Student: The target is a STAS domain-containing protein from Streptomyces, with this sequence: MPDPPSAHDPHEHHGFRGVGSRILHPFHRHTAEVVPHPGHVVVRLSGEITSENADQIGEGLREVLLTRPPILEIDLAWVTYLSCDGCRAVFIALLAARPHGTRVIVTHADSRTRPTLTQLGLTRVLDIYEETGPYHS

The starting design is a 90-residue minibinder: SFIEKIEDKFMDMMDSKNGKKGRRELAEALQEVEEEVDEEDEEEKRNLRNVLRFLLVFYMEKNGISSDIKKKASNMSLKELAKAFIKLLQ

Structure prediction before any mutation:
């Protein structure tokens, strides 16, 4: 976006590193958004995550992973419902992260979301935390 | 555990440029499930069944495979799911 970057952005790099900003806005609705965090990428999901949005969310996660962060945190604190089909978004991220060696973790997986992740075995193949993950500072 | 092994082999298969080797290794893991799953407790068997159903449907969608298996998968047993998956990998 050639949006004057909310006007407060200094143009530290030519183009405002538009590539970075563009990658950091891969989501249409605020069911998923990148959260500023030092040292790794955090994507917060919110609302209901189901078959109707899992592919869009997964695609956005894949785009975030193009920057090859050492860690991708998927924050579920604002998720009100997670269906089995919705877990496709997390699985797409796992597949996208493997070629880059990116570690995927899931945080704030509480009683609304953890049972579904467990049912699909995701607790065995990625790090899942009921609260803040180990990289929170 | 069978769940971790199956998911790891599935992900290896999806990453592999040598798709034939990845399919063979996953098929071998699924055959172990067919032969040994009765030794697992009921919760593990239930979870493994859910994992197999999820991965089978995911695989079919990613590969454009049209089959009545998607419709039937919710009612298939763990061993039926494993057999169906092995057949698709061949």
């Amino acid at each position: 976006m050639p949006d004057p970057p909310s006007a407060h952005d200094p143009h530290e790099h030519h183009g405002f590193r538009g590539v970075g900003s563009r990658i950091l806005h891969p989501f249409h609705r605020h069911t998923a958004e990148v959260v500023p965090h030092p040292g790794h990428v955090v994507v917060r999901l919110s609302g209901e995550i189901t078959s109707e949005n899992a592919d869009q969310i997964g695609e956005g996660l894949r785009e975030v992973l193009l920057t090859r962060p050492p860690i991708l945190e998927i924050d579920l604190a604002w998720v009100t419902y997670l269906s089995c089909d919705g877990c496709r978004a997390v699985f797409i991220a796992l597949l996208a992260a493997r070629p880059h060696g990116t570690r995927v973790i899931v945080t704030h997986a509480d009683s609304r979301t953890r049972p579904t992740l467990t049912q699909l075995g995701l607790t065995r193949v990625l790090d899942i935390y009921e609260e803040t993950g180990p990289y929170h500072s | 555990s069978f769940i971790e092994k199956i998911e790891d082999k599935f992900m290896d298969m999806m990453d592999s440029k040598n798709g034939k080797k990845g399919r063979r290794e996953l098929a071998e893991a699924l055959q172990e499930v067919e032969e040994e799953v009765d030794e697992e407790d009921e919760e593990e068997k239930r979870n493994l069944r859910n994992v197999l159903r999820f991965l089978l449907v995911f695989y079919m969608e990613k590969n454009g495979i049209s089959s009545d298996i998607k419709k039937k998968a919710s009612n298939m047993s763990l061993k039926e799911l494993a057999k169906a998956f092995i057949k698709l990998l061949q």

Tutor: The structures and binding outcomes here are all predictions, with no experimental measurements behind them.

Student: The first round is F10M, in the binder's first helix. How does it fare?

Tutor: Predicted affinity falls. Both side chains rest against the target's F91, so the contact survives, but a flexible methionine probably matches that aromatic ring less well than phenylalanine does. The starting sequence remains the working design.

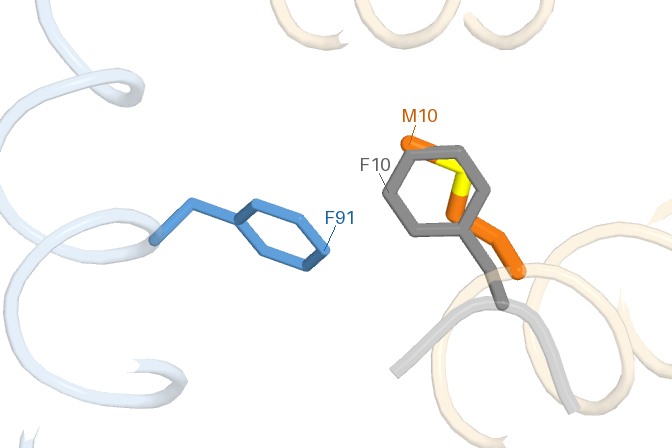
F10M beside target F91, with the old side chain in gray, the new one in orange and the target in blue. Each close-up shows one of several predicted models, with close polar atoms joined by dashes; the text goes by what most predictions agree on, which may be fewer bonds.

Student: What about F10W, which puts a larger aromatic group there?

Tutor: It is predicted to bind much worse. Where F10 lies against target F91, the tryptophan variant has no reliable placement on the target, so its contacts can't be read. The double ring may be too bulky for the space. F10 stays.

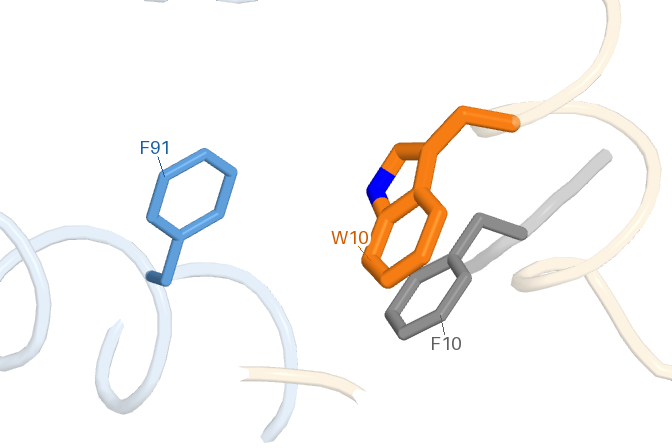
F10W, shown with target F91.

Student: In the binder's third helix, what does F54Y do?

Tutor: That variant ranks far lower. The original F54 nestles among target C87, R88, F91 and L120, and with tyrosine no trustworthy bound arrangement emerges. The only addition is a hydroxyl, which suggests that this largely nonpolar site lacks either the room or a hydrogen-bond partner for it.

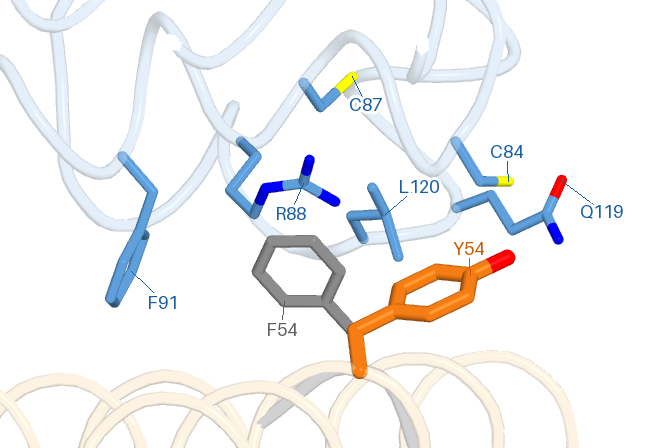
F54Y laid onto the working design's pose, among target C87, R88, F91 and L120.

Student: And the pair M11I/D12E, in the first helix?

Tutor: Predicted affinity rises sharply, and this becomes the working design. Binder I11 keeps the methionine's contacts with target F91, L95 and R98 and adds V125, which binder E7 stops touching. The salt bridge from binder D12 to target R98 disappears, and E12 finds no lasting partner. Elsewhere, binder R53 gains a salt bridge to target D85. A stiffer, branched side chain at position 11 plausibly suits the hydrophobic patch, but the edits arrive together, so neither can take the credit alone.

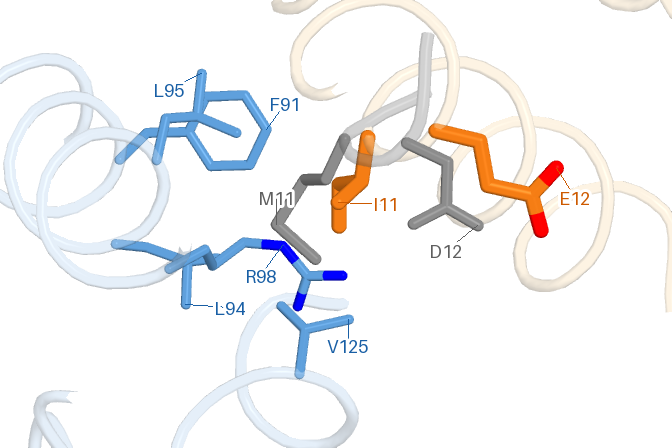
M11I/D12E with target F91, L95, R98 and V125.

Student: With those carried forward, how does E4S/F54H do, changing the first and third helices?

Tutor: It is computed to be highly unfavorable and is dropped. Beforehand, binder E4 only grazes target R124, while F54 sits in the middle of the interface. Afterward, the binder can't be placed with any certainty. I suspect the smaller, more polar histidine is a poor substitute against target F91 and L120, though this round doesn't separate the two edits.

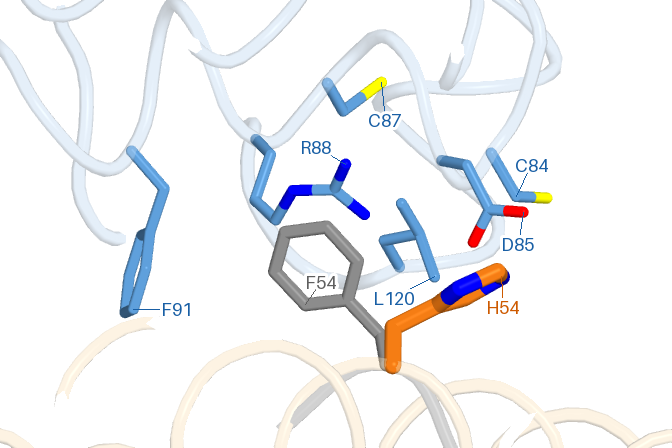
F54H overlaid on the working design's pose, with target C87, R88, F91 and L120.

Student: E7H/V51W puts a ring on each of those same helices. What happens?

Tutor: The pair is predicted to bind more weakly, so it isn't kept. At binder position 7, contact with target G121 gives way to packing against F91 and L120 and a hydrogen bond to the L120 backbone. Binder V51 touches only target L120, whereas W51 also reaches C84, C87, R88 and F91 and hydrogen-bonds to the C84 backbone. The whole binder shifts, gaining some contacts elsewhere, but its I11, R53 and F54 lose target L95, D85 and C87, respectively. The new contacts may not repay the disturbance to the existing fit.

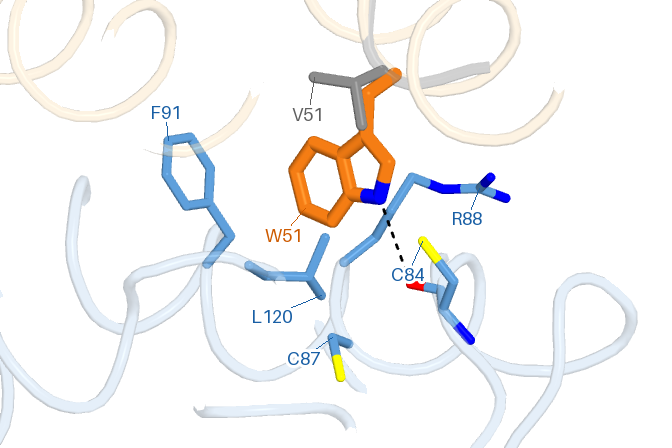
V51W with target C84, C87, R88, F91 and L120, the old binder laid onto the new pose.

Student: How about F10Y/R53F, again in the first and third helices?

Tutor: Predicted affinity falls steeply. In the working design, F10 meets target F91 and R53 pairs with target D85, but the variant yields no dependable complex. One edit brings a hydroxyl to a hydrophobic contact and the other removes a charge facing an aspartate. Either or both could be responsible, and neither is retained.

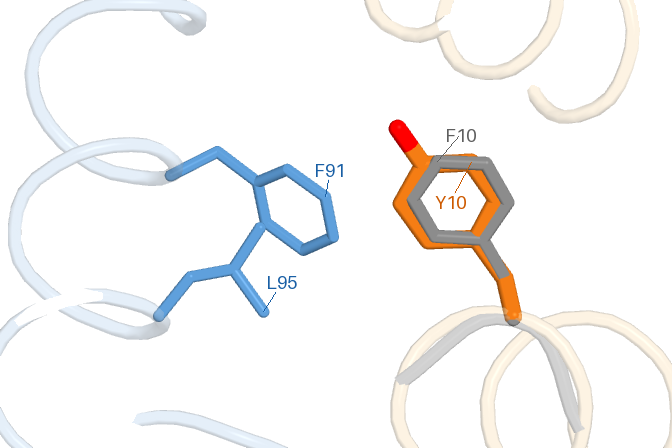
F10Y superimposed on the working design's pose, near target F91 and L95.

Student: What comes of V51S on its own?

Tutor: The design is predicted to bind far more weakly, and its position on the target becomes uncertain. Valine offers target L120 a compact nonpolar surface. Serine is smaller, polar and probably unable to cover that leucine, so the binder keeps V51.

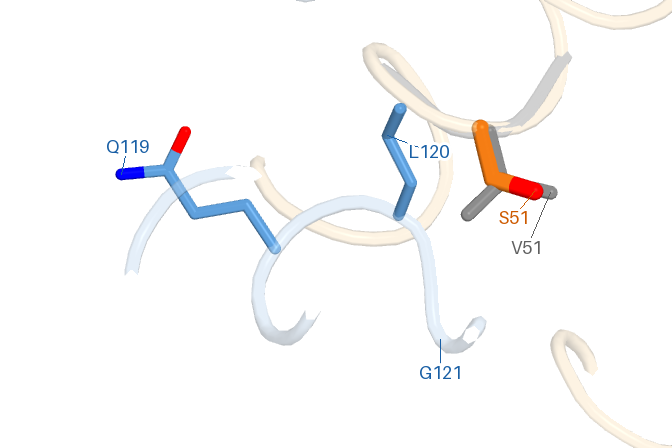
V51S placed on the working design's pose, beside target Q119, L120 and G121.

Student: E7D shortens a first-helix side chain and keeps its charge. What is the result?

Tutor: It ranks much lower. Binder E7 lies against target G121, while aspartate only brushes L120 and G121, and binder I11 loses target L95. Shorter reach may be the problem, along with aspartate's weaker tendency to form a helix. The working design is unchanged.

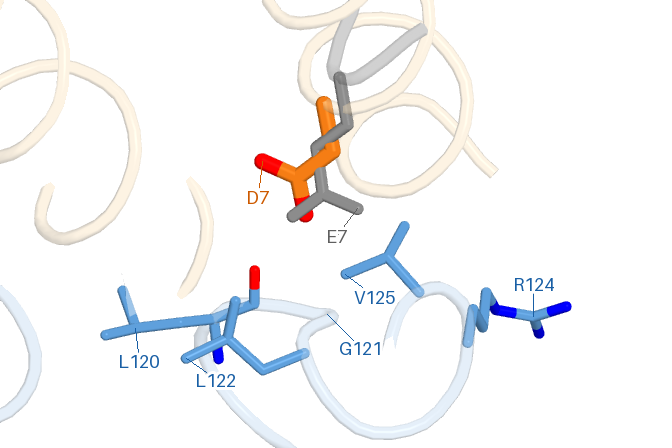
E7D near target L120, G121, L122 and V125.

Student: And R53N, in the third helix?

Tutor: This edit is computed to be strongly unfavorable, so R53 stays. The arginine forms a salt bridge with target D85, whereas the short, neutral asparagine makes no persistent contact with the target. Binder D15 also stops packing against target R98. Losing the charge pair may contribute, as may asparagine's poorer fit to a helix.

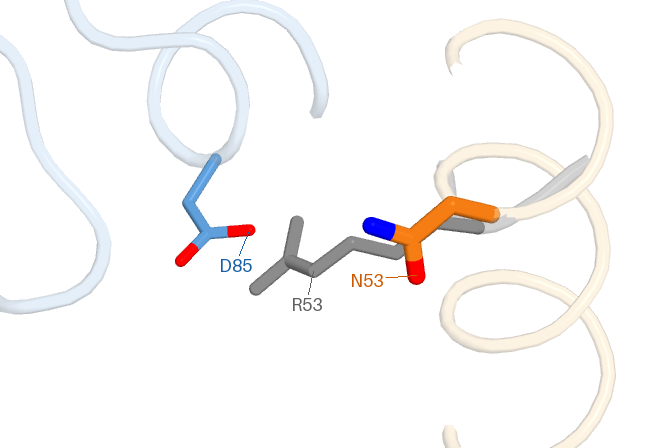
R53N with target D85.

Student: Back in the first helix, what does D15E change?

Tutor: Predicted affinity is essentially unchanged. Either acid lies against target R98 and forms a salt bridge with it, presumably because the flexible arginine can accommodate both lengths. The working design keeps D15.

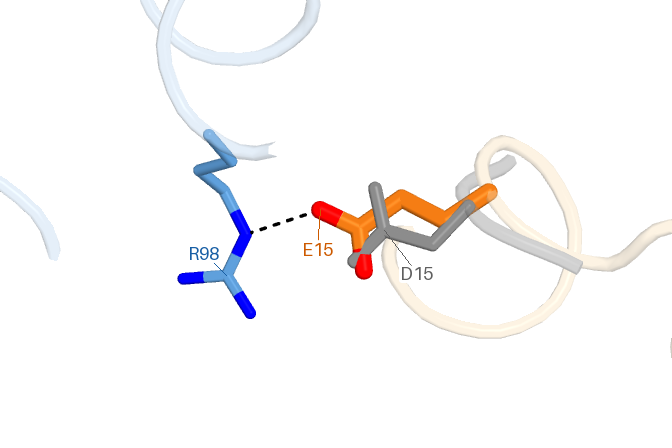
D15E alongside target R98.

Student: What happens with E7Y?

Tutor: It is predicted to bind more tightly and becomes the working design. Binder Y7 keeps the contact with target G121, adds F91, L122 and V125, and hydrogen-bonds to the L120 backbone. A ring with a polar tip seems well suited to this mix of nonpolar side chains and accessible backbone. Binder I3 now touches target R124, while binder E44 and E61 form salt bridges with target R124 and R88, respectively. In exchange, binder I11 and D15 stop packing against target V125 and R98. Binder R53 also loses its bridge to target D85, so that pairing appears dispensable here.

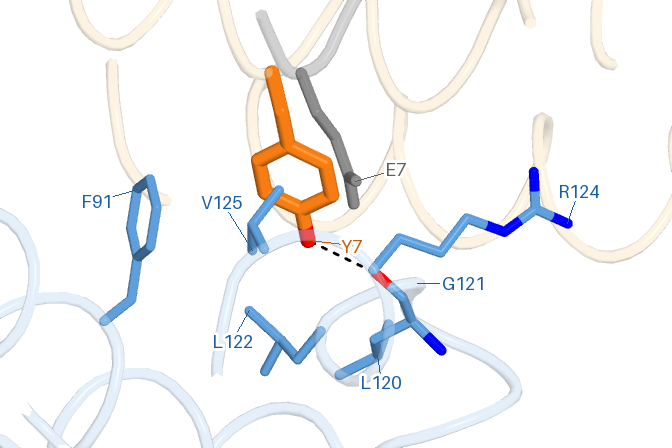
E7Y among target F91, L120, G121, L122 and V125.

Student: With Y7 in place, how does F54L do in the third helix?

Tutor: Predicted affinity falls a long way, and F54 is retained. Leucine still touches target R88 and F91 but misses C87 and L120. The first helix suffers too: binder I11 loses target F91 and L95, and binder M14 loses L95, although binder R53 regains target D85. Being hydrophobic is apparently not enough at position 54, where the site seems to need the reach and flat shape of a phenyl ring.

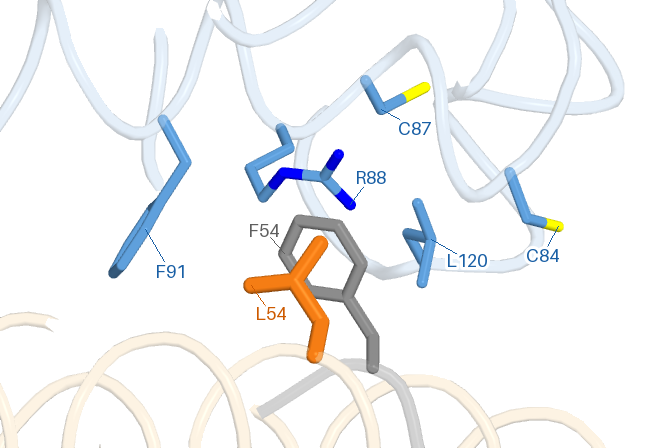
F54L with target C87, R88, F91 and L120.

Student: What about Y7N, a small amide at that first-helix position?

Tutor: The variant is predicted to bind much worse. Asparagine preserves the hydrogen bond to the backbone of target L120 but none of the tyrosine's packing. Binder S1, I3 and E44 all let go of target R124, though binder I11 recovers target V125. This suggests that the hydrogen bond alone can't stand in for the ring, and Y7 stays.

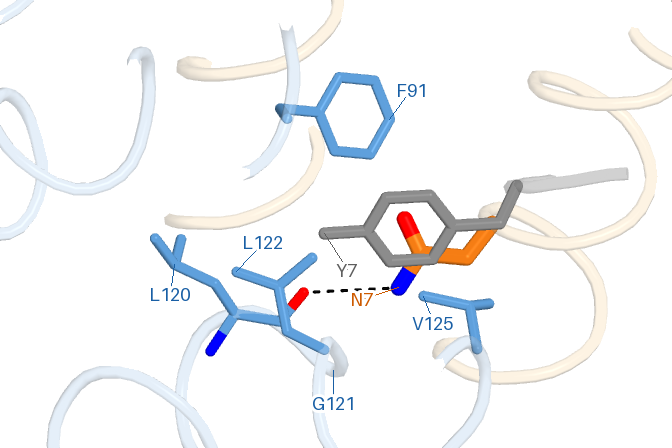
Y7N beside target F91, L120, G121, L122 and V125.

Student: And Y7W, with a larger ring system?

Tutor: It ranks far lower than the working design and is set aside. Tryptophan keeps the hydrogen bond to the target's L120 backbone and the packing against F91, L122 and V125, but loses G121. Binder I11 parts from target L95 and binder E44 from target R124, while binder R53 and F54 pick up target D85 and C84. The extra bulk may disturb the fit, but these modest changes don't fully explain so large a drop.

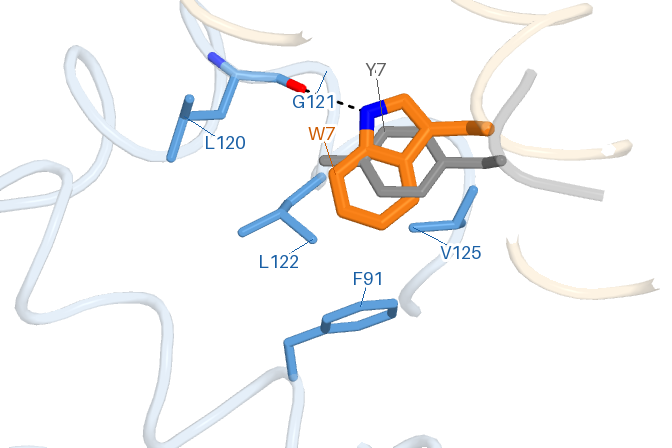
Y7W with target F91, L120, G121, L122 and V125.

Student: E61Q removes a charge from the third helix. How does it compare?

Tutor: It ranks about the same. The salt bridge from binder E61 to target R88 becomes a hydrogen bond plus packing against the same arginine, and binder D15 again packs against target R98. A neutral polar partner seems to serve about as well as a charged one. The working design keeps E61.

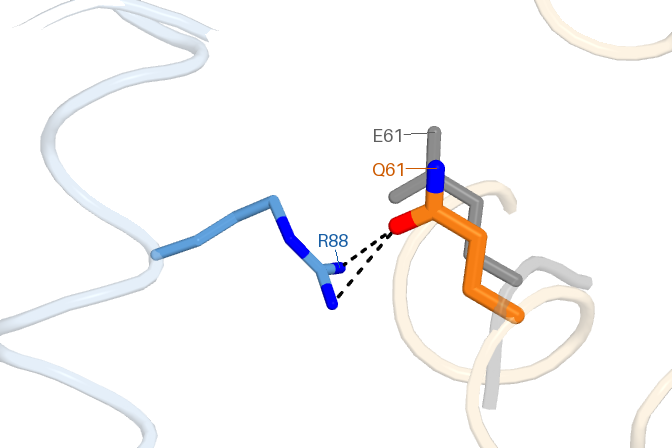
E61Q next to target R88.

Student: Which design comes out best overall?

Tutor: The one carrying E7Y/M11I/D12E. It is predicted to bind far better than the start, and its interface is modelled with confidence. Its sequence is: SFIEKIYDKFIEMMDSKNGKKGRRELAEALQEVEEEVDEEDEEEKRNLRNVLRFLLVFYMEKNGISSDIKKKASNMSLKELAKAFIKLLQ

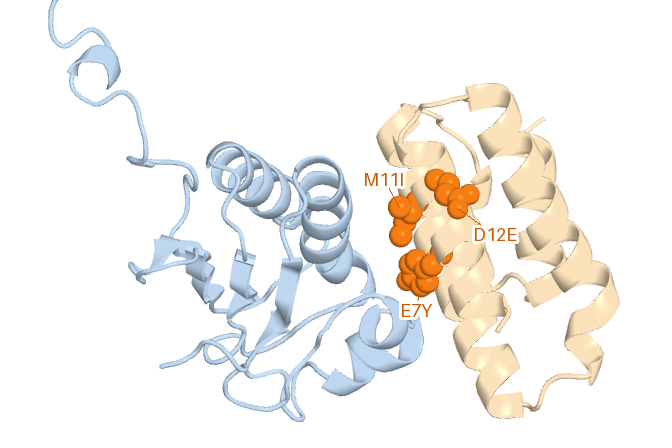
The whole final complex, with the target in pale blue, the binder in pale orange and the side chains of E7Y/M11I/D12E as orange spheres.

Student: So what does this target want from a binder?

Tutor: The predictions favor closely fitted hydrophobic side chains around target F91, extending to L95 and L120. The binder's first helix supplies Y7, F10, I11 and M14, and its third supplies V51, F54, L55 and F58. Among the residues tried, phenylalanine is preferred at 10 and 54, and compact, nonpolar valine at 51. Position 7 does best with tyrosine, which combines ring packing with a hydrogen bond to the target's L120 backbone. Isoleucine at 11 is favored together with glutamate at 12.

Around that core, binder S1, I3, E4 and E44 meet target R124, and binder E61 meets target R88. Some polar positions have latitude, with either acid tolerated at 15 and glutamine at 61, though arginine is much preferred to asparagine at 53 in the design where they are compared.

The predictions argue against making positions 51 or 54 more polar, trading the phenylalanines for nonaromatic side chains, shortening position 7, or putting tryptophan at 7 or 10. Extra contacts alone don't ensure higher predicted affinity, especially when the binder shifts as it makes them.